The starting design is a 121-residue nanobody that sits against a surface made mostly of loops on its target, a pentapeptide repeat-containing protein from Balneolaceae. All the structures and binding outcomes here are computed, with no affinity measurements behind them.

The target sequence is: MTSKSYFSDEEFSGIDFTVQEPVKADYENCRFLNCKFPKADLSEFGFIECEFEGCDLSMAKLYGVTIRDCRFLECKLIGLQFDSCNDFSFSAEFKSSNLNLSSFFGVKLNHGKFKDCTLQEVDFTQTQLKESLFENCDLARATFSATLLQKADLSTSYNYSIDPELNQIRGAKFSLQGLPGLLDKYGIVVE

The starting nanobody is: QVQLQESGGGLVQPGGSLRLSCAASGFTLIHWRTYWVRQAPEKGLEWVSVISGGRGYTYYADSVKGRFTVSRDNAKNTLYLQMNSLKPEDAAQYYCAKLELDESGEVTLVRGQGTQVTVSS

Structure prediction before any mutation:
């Protein structure tokens, strides 16, 4: 068996991958600290149990990428197409990150966690988000259609618009202040 | 330099069909999420459909669902919109579009010049 590119238990700090092309590999239990990947071609890369802190991955190409048990802290994740990732065992948590314009179309992310994130114009169409947590997230103009949100907690999040007839929201938590977002299709005025 | 060129618009009767094309250059369609959008004077810019990179998952606005089909030909790097059962309210300038990171570091929606669809009753 020939060897393949693989990194384990390493930390990559302050690297500008727009100047230094990233090595195509499987990365396991690696930490990326303050690295820049904007528009990077990460096609077919593997990230298992990796942590990204202070990184910019905006518009990175995620075609065939494996993301499993990864955490993103204080990252720019604008315009990422997570639906193009390898969907076997996809899992990630996001904190203090900007995911605006990203897509989770059809992604299985039950028990997913989003804390202090901006999620403006994110596509959650057909996303599985059962028992997920959206803590203090801005969901302005995010798309929810055929989305599985049973027992999801959105009670601290805001600006969402979710049609109860198009989505499964049984047991989901909403704040009183957020309830008008379930009625937007009717064009009501709330004061 | 991402470039998108729409074509195939024209005049059609209500209930008719039309197929729009979008030739793409400067990027590979199979790797990127791409959109059809339209603009009518009274509505501004409206999302019509999207096709994802990779597997090509599709999503449609409620107003066109069941009547329009987005597809792509990867060998020709061309995006299509098949429009069936056209209604007067579908009349608009149609654009294909893609998110792009501009030189200032901002993510914006890039579109072509558009192609006009007119539905006469």
């Amino acid at each position: 068996m020939t060897s393949k590119s693989y990194f384990s238990d390493e930390e990559f700090s302050g690297i500008d991958f727009t100047v230094q092309e990233p090595v195509k590999a499987d990365y396991e239990n690696c930490r990326f600290l303050n690295c820049k990947f904007p528009k990077a071609d990460l096609s077919e890369f593997g990230f298992i149990e990796c942590e990204f802190e202070g990184c910019d991955l905006s518009m990175a190409k995620l075609y065939g990428v494996t993301i499993r048990d990864c955490r993103f802290l204080e990252c720019k994740l604008i315009g990422l197409q997570f639906d193009s990732c390898n969907d076997f065992s996809f899992s990630a948590e996001f904190k203090s990150s900007n995911l605006n314009l990203s897509s989770f179309f059809g992604v299985k992310l039950n028990h997913g966690k989003f804390k202090d994130c901006t999620l403006q114009e994110v596509d959650f169409t057909q996303t599985q988000l059962k028992e997920s947590l959206f803590e203090n997230c801005d969901l302005a103009r995010a798309t929810f259609s055929a989305t599985l949100l049973q027992k999801a907690d959105l009670s601290t999040s805001y600006n969402y618009s979710i049609d109860p007839e198009l989505n499964q929201i049984r047991g989901a938590k909403f704040s009183l202040q957020g309830l008008p977002g379930l009625l937007d299709k009717y064009g009501i005025v709330v004061e | 330099q991402v470039q998108l060129q729409e074509s195939g618009g024209g005049l059609v009767q209500p209930g008719g069909s039309l197929r729009l094309s979008c030739a793409a250059s400067g990027f590979t369609l199979i790797h990127w999420r791409t959109y059809w959008v339209r603009q009518a004077p009274e509505k501004g810019l409206e999302w019509v459909s999207v096709i994802s990179g990779g597997r090509g998952y599709t999503y449609y606005a409620d107003s066109v669902k069941g009547r329009f089909t987005v597809s792509r030909d990867n060998a020709k790097n061309t995006l299509y919109l098949q429009m069936n059962s056209l209604k007067p309210e579908d009349a608009a300038q149609y654009y294909c579009a893609k998110l792009e990171l501009d030189e200032s570091g901002e993510v914006t929606l890039v579109r072509g010049q558009g192609t006009q669809v007119t539905v006469s009753s």

Residues are numbered sequentially along each chain, not by an antibody scheme. All three of the nanobody's binding loops, the CDRs, reach the target. In CDR1, His31 and Trp32 lie against target Lys61, while Arg33 forms a salt bridge with target Asp123. CDR2 rests Tyr57 and Tyr59 on target Phe105. CDR3 gathers Leu99, Leu101 and Val107 around target Met59 and pairs Glu100 with target Lys39.

What happens with lysine in place of the binder's Arg55, which lies against target Asp87 and forms a salt bridge with it? The candidate is predicted to bind more tightly and becomes the running best. Lysine keeps the salt bridge with less packing, so the contacts alone don't explain the gain.

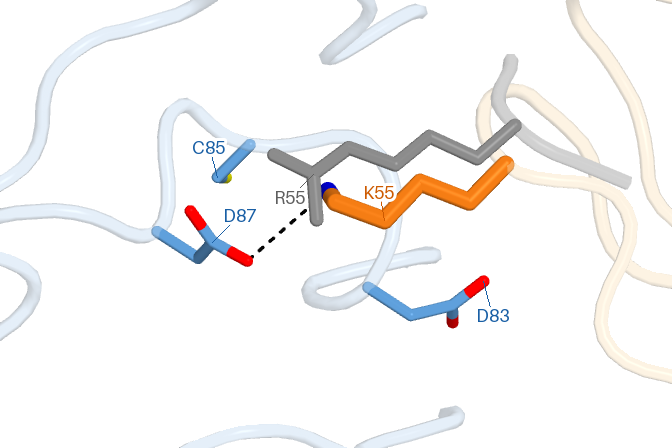
Lysine (orange) in place of binder Arg55 (gray), with target Asp83, Cys85 and Asp87 in blue. Dashes in these pictures mark polar contacts in a single prediction; the text follows the consensus of the predictions, so the two can differ.

How does the binder fare with isoleucine in place of each of Thr58, Leu99 and Val107, plus alanine in place of Glu100? Thr58 grazes target Phe105, Leu99 touches target Met59, Val107 meets target Met59, Ile78 and Leu101, and Glu100 pairs with target Lys39. The predicted effect is strongly negative, and no reliable bound arrangement emerges. Losing the charge pair or reshaping the hydrophobic cluster could be responsible, but these swaps can't be separated.

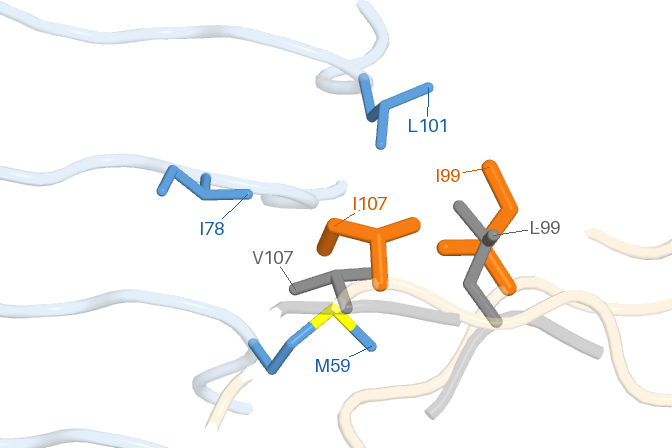
Isoleucine in place of binder Val107 and Leu99, with target Met59, Ile78 and Leu101.

What about arginine in place of the binder's Tyr57, whose ring rests on target Phe105? The calculation heavily disfavors it and cannot place the nanobody with confidence. In this version of the binder, the aromatic contact may help steady CDR2.

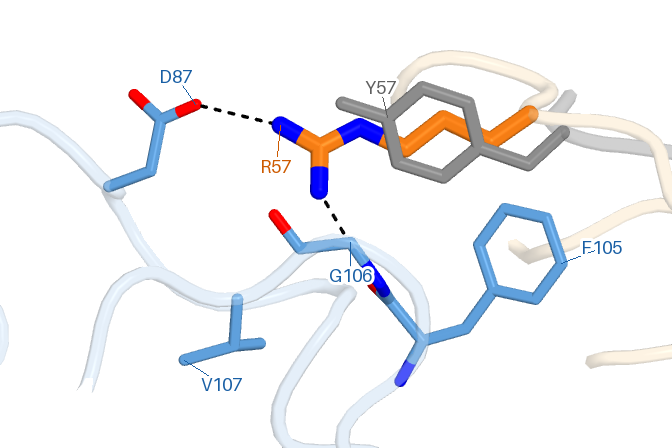
Arginine in place of binder Tyr57, with target Asp87, Phe105, Gly106 and Val107.

What comes of lysine in place of the binder's Thr28, a CDR1 residue with no lasting target contact? Predicted binding is about the same, and the swap is not kept. Lysine finds no steady partner either, which likely explains the indifference.

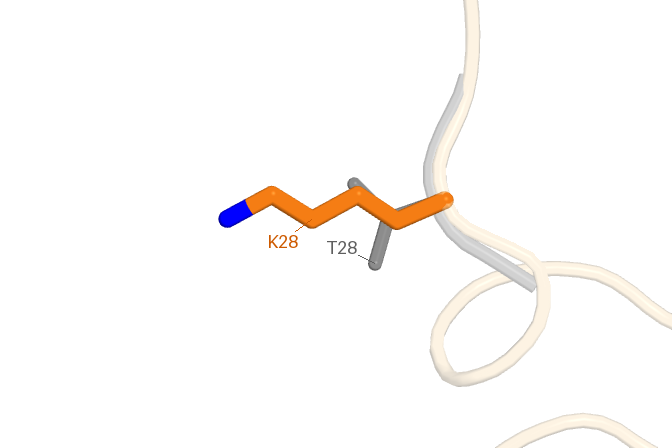
Lysine in place of binder Thr28, with no target residue close enough to draw.

What if the binder takes histidine in place of Arg33, phenylalanine in place of both Lys55 and Lys98, and aspartate in place of Gly105? Arg33 engages target Gln81, Ser103 and Asp123, and Lys55 pairs with target Asp87. In CDR3, Lys98 and Gly105 only brush target Met59 and Lys76, respectively. This candidate is predicted to bind far more weakly, and its position on the target is uncertain. Removing the positive partners of the target's aspartates is a plausible cause.

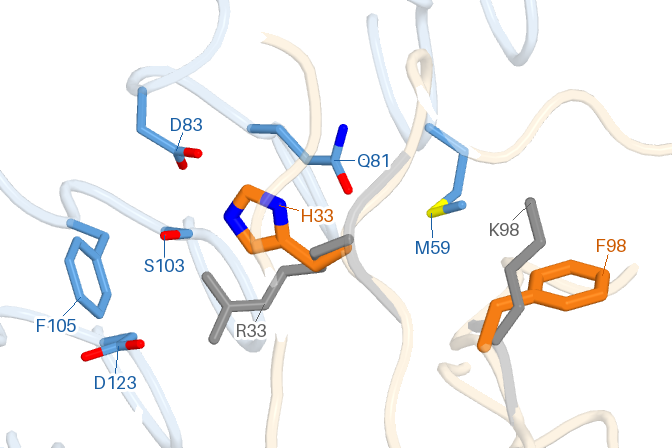
Histidine in place of binder Arg33 and phenylalanine in place of Lys98, overlaid on the earlier pose, with target Met59, Gln81, Ser103 and Asp123.

How about phenylalanine in place of the binder's Trp32, serine in place of Gly54, arginine in place of Lys55 and lysine in place of Tyr57? Trp32 lies on target Met59 and Lys61, Gly54 skims target Tyr63, and the other two meet target Asp87 and Phe105. The combination is strongly disfavored, leaving no dependable model of the complex. Shrinking one aromatic side chain and removing another may cost too much packing.

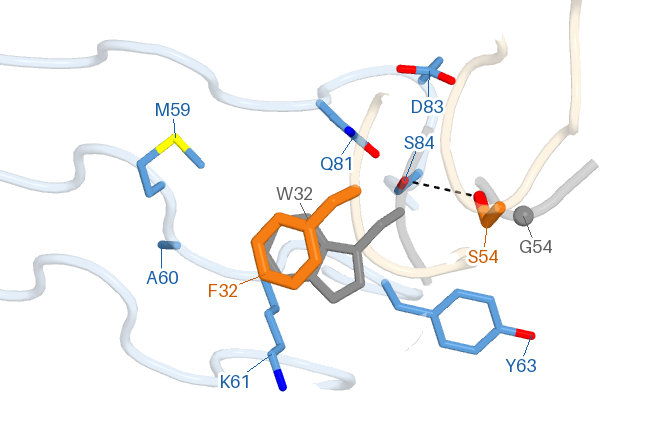
Phenylalanine in place of binder Trp32 and serine in place of Gly54, with target Met59, Lys61, Tyr63 and Gln81.

What follows from methionine in place of both Gly54 and Val107, tyrosine in place of Lys55 and arginine in place of Tyr57? The binder's three CDR2 residues border target Tyr63, Asp87 and Phe105, while its valine sits in the hydrophobic patch around target Met59. Predicted binding is much weaker. With no trustworthy pose to inspect, the loss can't be traced to any one swap.

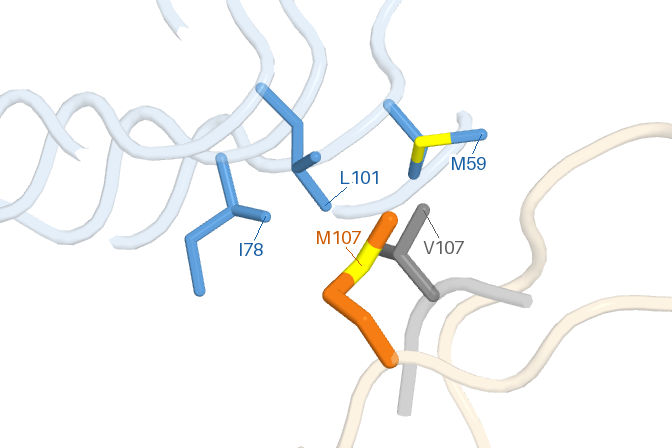
Methionine in place of binder Val107, with target Met59, Ile78 and Leu101.

And tryptophan in place of the binder's Val107 alone, against target Met59, Ile78 and Leu101? The predicted effect is large and negative, and the nanobody no longer settles into a clear position. The bulky ring system probably overfills a space suited to valine.

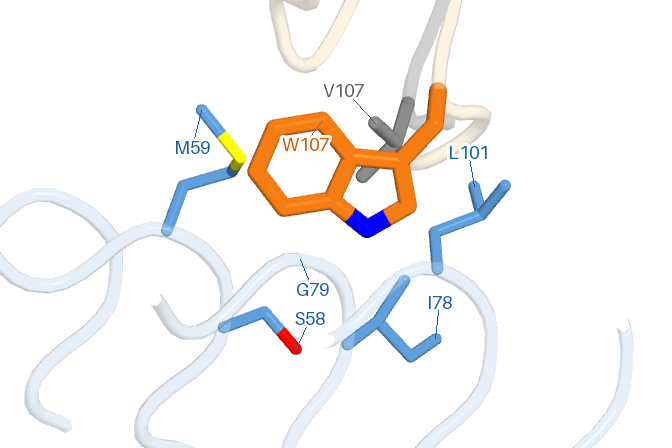
Tryptophan in place of binder Val107, overlaid on the earlier pose, with target Met59, Ile78 and Leu101.

What does methionine do in place of the binder's Leu101, which touches target Lys39 and Met59 from CDR3? It is favored by the calculation and joins Lys55 in the running best. Methionine keeps those contacts and also reaches target Pro38 and Ser58, suggesting that a longer, unbranched chain follows this surface better. Elsewhere, binder Lys55 gains a hydrogen bond to the backbone of target Cys85 and packs against target Asp87, while the backbone of binder His31 loses a hydrogen bond to target Gln81.

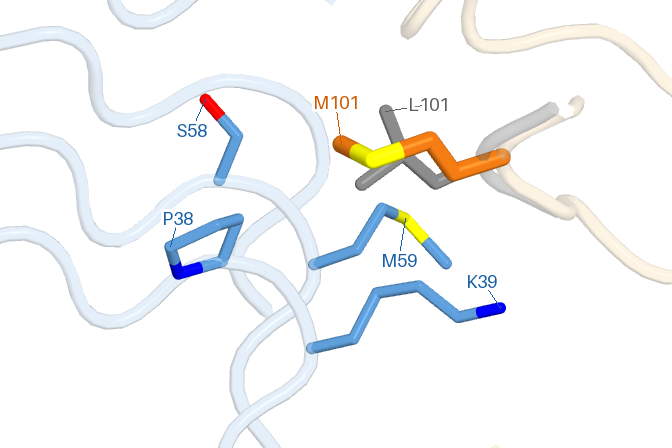
Methionine in place of binder Leu101, with target Pro38, Lys39, Ser58 and Met59.

How does the binder respond to valine in place of Leu29, glutamate in place of Ile30, phenylalanine in place of His31 and arginine in place of Tyr57? Leu29 has no steady contact, and Ile30 grazes target Tyr63. His31 lies against target Lys61 and Tyr63, hydrogen bonding to the lysine, and Tyr57 rests on target Phe105. The candidate is predicted to bind more tightly, and all four swaps enter the running best.

Val29 and Glu30 make no lasting target contact. Phe31 lies against target Lys61 and Tyr63, and its backbone hydrogen bonds to target Gln81. Arg57 runs along target Phe105 and Gly106 and hydrogen bonds to the backbone of that phenylalanine. The same arginine was heavily disfavored alone in an earlier design, so its effect seems to depend on the surrounding sequence. No single swap can claim this gain.

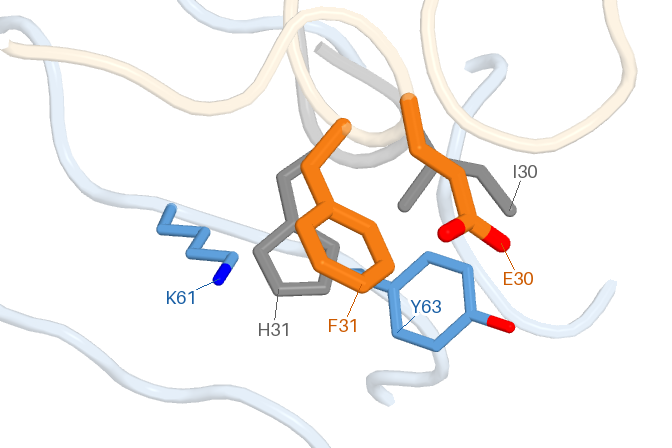
Phenylalanine in place of binder His31 and glutamate in place of Ile30, with target Lys61 and Tyr63.

What about tyrosine in place of the binder's new Phe31, next to target Lys61, Tyr63 and Gln81? The prediction is essentially unchanged, so phenylalanine stays. Tyrosine makes the same contacts, and its hydroxyl appears to add nothing.

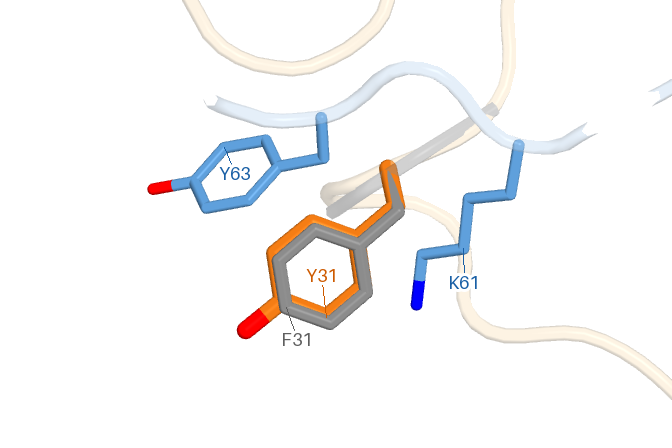
Tyrosine in place of binder Phe31, with target Lys61 and Tyr63.

What happens with leucine back in place of the binder's Met101, which now touches target Lys39, Ser58 and Met59? This candidate is predicted to bind more weakly. Of those target residues, leucine reaches only Lys39, supporting the idea that methionine's reach matters.

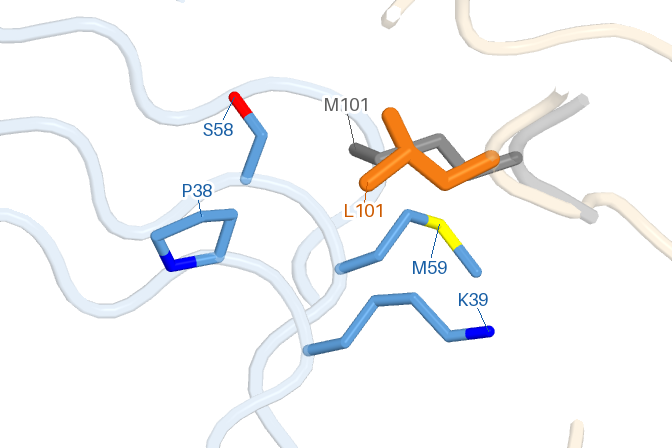
Leucine in place of binder Met101, with target Pro38, Lys39, Ser58 and Met59.

How does leucine fare in place of the binder's Phe31, against target Lys61 and Tyr63? The calculation disfavors it. Leucine keeps the same partners, including the backbone bond to target Gln81, and binder Lys55 even regains a salt bridge with target Asp87. A flat ring may fit more closely than a branched chain, but the contacts don't show why.

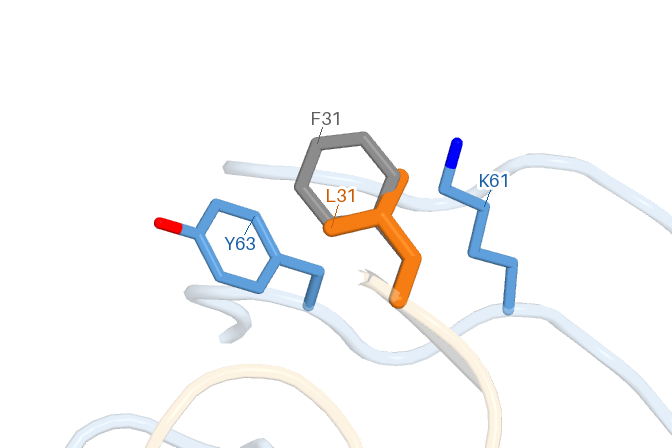
Leucine in place of binder Phe31, with target Lys61 and Tyr63.

What comes of tyrosine in place of the binder's Gly54, which only skims target Tyr63? The predicted effect is negative, although the new ring meets target Tyr63 and Ser84 and binder Lys55 pairs with target Asp87. Glycine may allow a CDR2 backbone shape that larger residues strain.

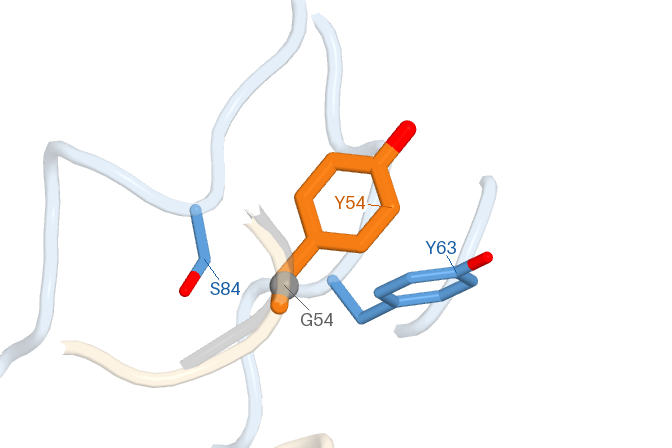
Tyrosine in place of binder Gly54, with target Tyr63 and Ser84.

What if the binder has histidine in place of Arg33, leucine in place of Gly54, isoleucine in place of Arg57 and phenylalanine in place of Leu99? Arg33 bonds to target Gln81, Ser103 and Asp123, Gly54 brushes target Tyr63, Arg57 follows target Phe105 and Gly106, and Leu99 touches target Met59. The candidate is predicted to bind far more weakly.

His33 hydrogen bonds to target Gln81, Asp83 and Ser103 but has no salt bridge to Asp123. Leu54 meets target Tyr63, Ile57 touches target Phe105 without a hydrogen bond, and Phe99 shifts to target Leu101. Binder Lys55 also loses its bond to target Cys85. The missing salt bridge is a reasonable suspect, though only one of several.

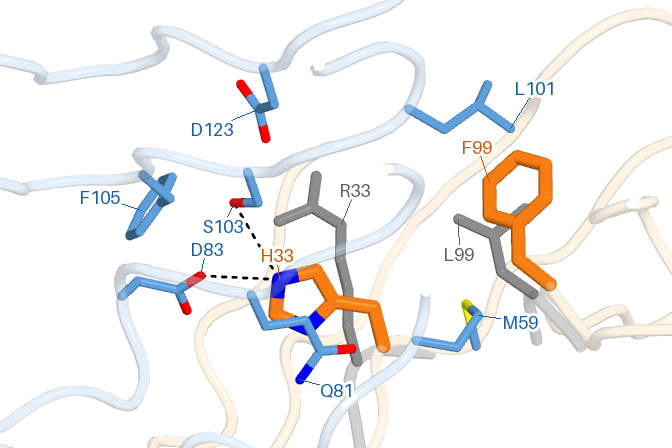
Histidine in place of binder Arg33 and phenylalanine in place of Leu99, with target Met59, Gln81, Asp83, Leu101, Ser103 and Asp123.

And glutamate in place of the binder's Phe31, beside target Lys61 and Tyr63? Predicted binding holds about level, and the running best stands. Glutamate keeps the packing and the backbone bond and adds a salt bridge to target Lys61. Binder Glu30 also gains a hydrogen bond to target Tyr63, and binder Arg57 a salt bridge to target Asp87. The cost of pulling charged groups out of water may cancel these gains.

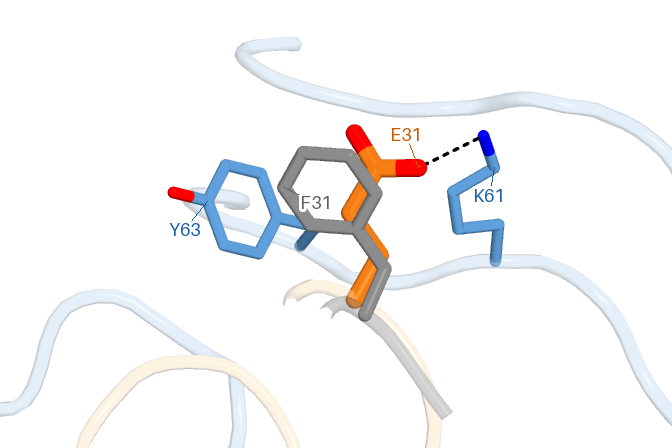
Glutamate in place of binder Phe31, with target Lys61 and Tyr63.

What does methionine do by itself in place of the binder's Val107, among target Met59, Ile78 and Leu101? It is strongly disfavored by the calculation. Methionine touches the same residues, but binder Leu99 loses target Met59, and binder Met101 loses target Ser58 while gaining a backbone hydrogen bond to target Lys39. As with tryptophan, the likely problem is size, here disturbing the rest of CDR3.

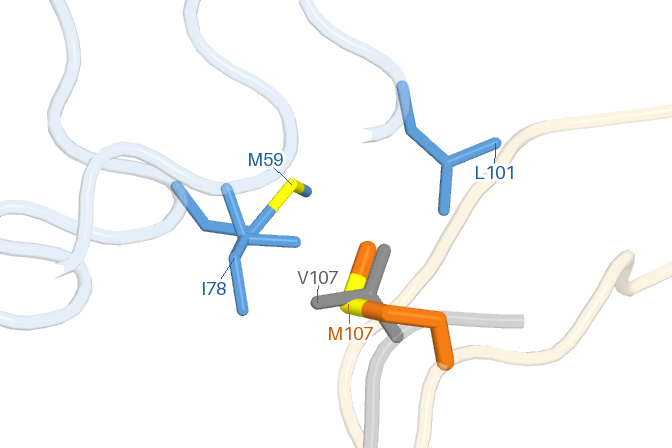
Methionine in place of binder Val107, with target Met59, Ile78 and Leu101.

The best design overall carries Val29, Glu30, Phe31, Lys55, Arg57 and Met101, and it is predicted to bind far more tightly than the start, with a confidently modelled interface.

Its sequence is: QVQLQESGGGLVQPGGSLRLSCAASGFTVEFWRTYWVRQAPEKGLEWVSVISGGKGRTYYADSVKGRFTVSRDNAKNTLYLQMNSLKPEDAAQYYCAKLEMDESGEVTLVRGQGTQVTVSS

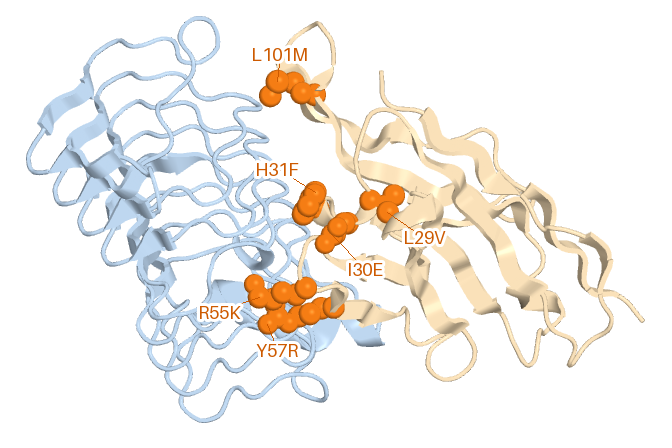
The whole final complex, with the target in pale blue, the binder in pale orange and the side chains that differ from the start as orange spheres.

For this target, the predictions favor a closely fitted hydrophobic cluster around its Met59, built from binder Trp32, Leu99, a flexible Met101 and a small Val107. Single swaps support the last two directly. At binder position 31, facing target Lys61 and Tyr63, phenylalanine, tyrosine and glutamate do about equally well, and leucine does less well.

Around that cluster, the favored design pairs binder Arg33 with target Asp123 and binder Glu100 with target Lys39, though neither is tested alone. Its Lys55 hydrogen bonds to the target backbone at Asp83 and Cys85, and its Tyr59 and Arg57 cover target Phe105, with that arginine favored only in the company of other swaps. The predictions argue against tryptophan or methionine at binder position 107, a bulky replacement for binder Gly54, and combinations that remove the salt bridges. They also show that extra contacts need not mean tighter predicted binding.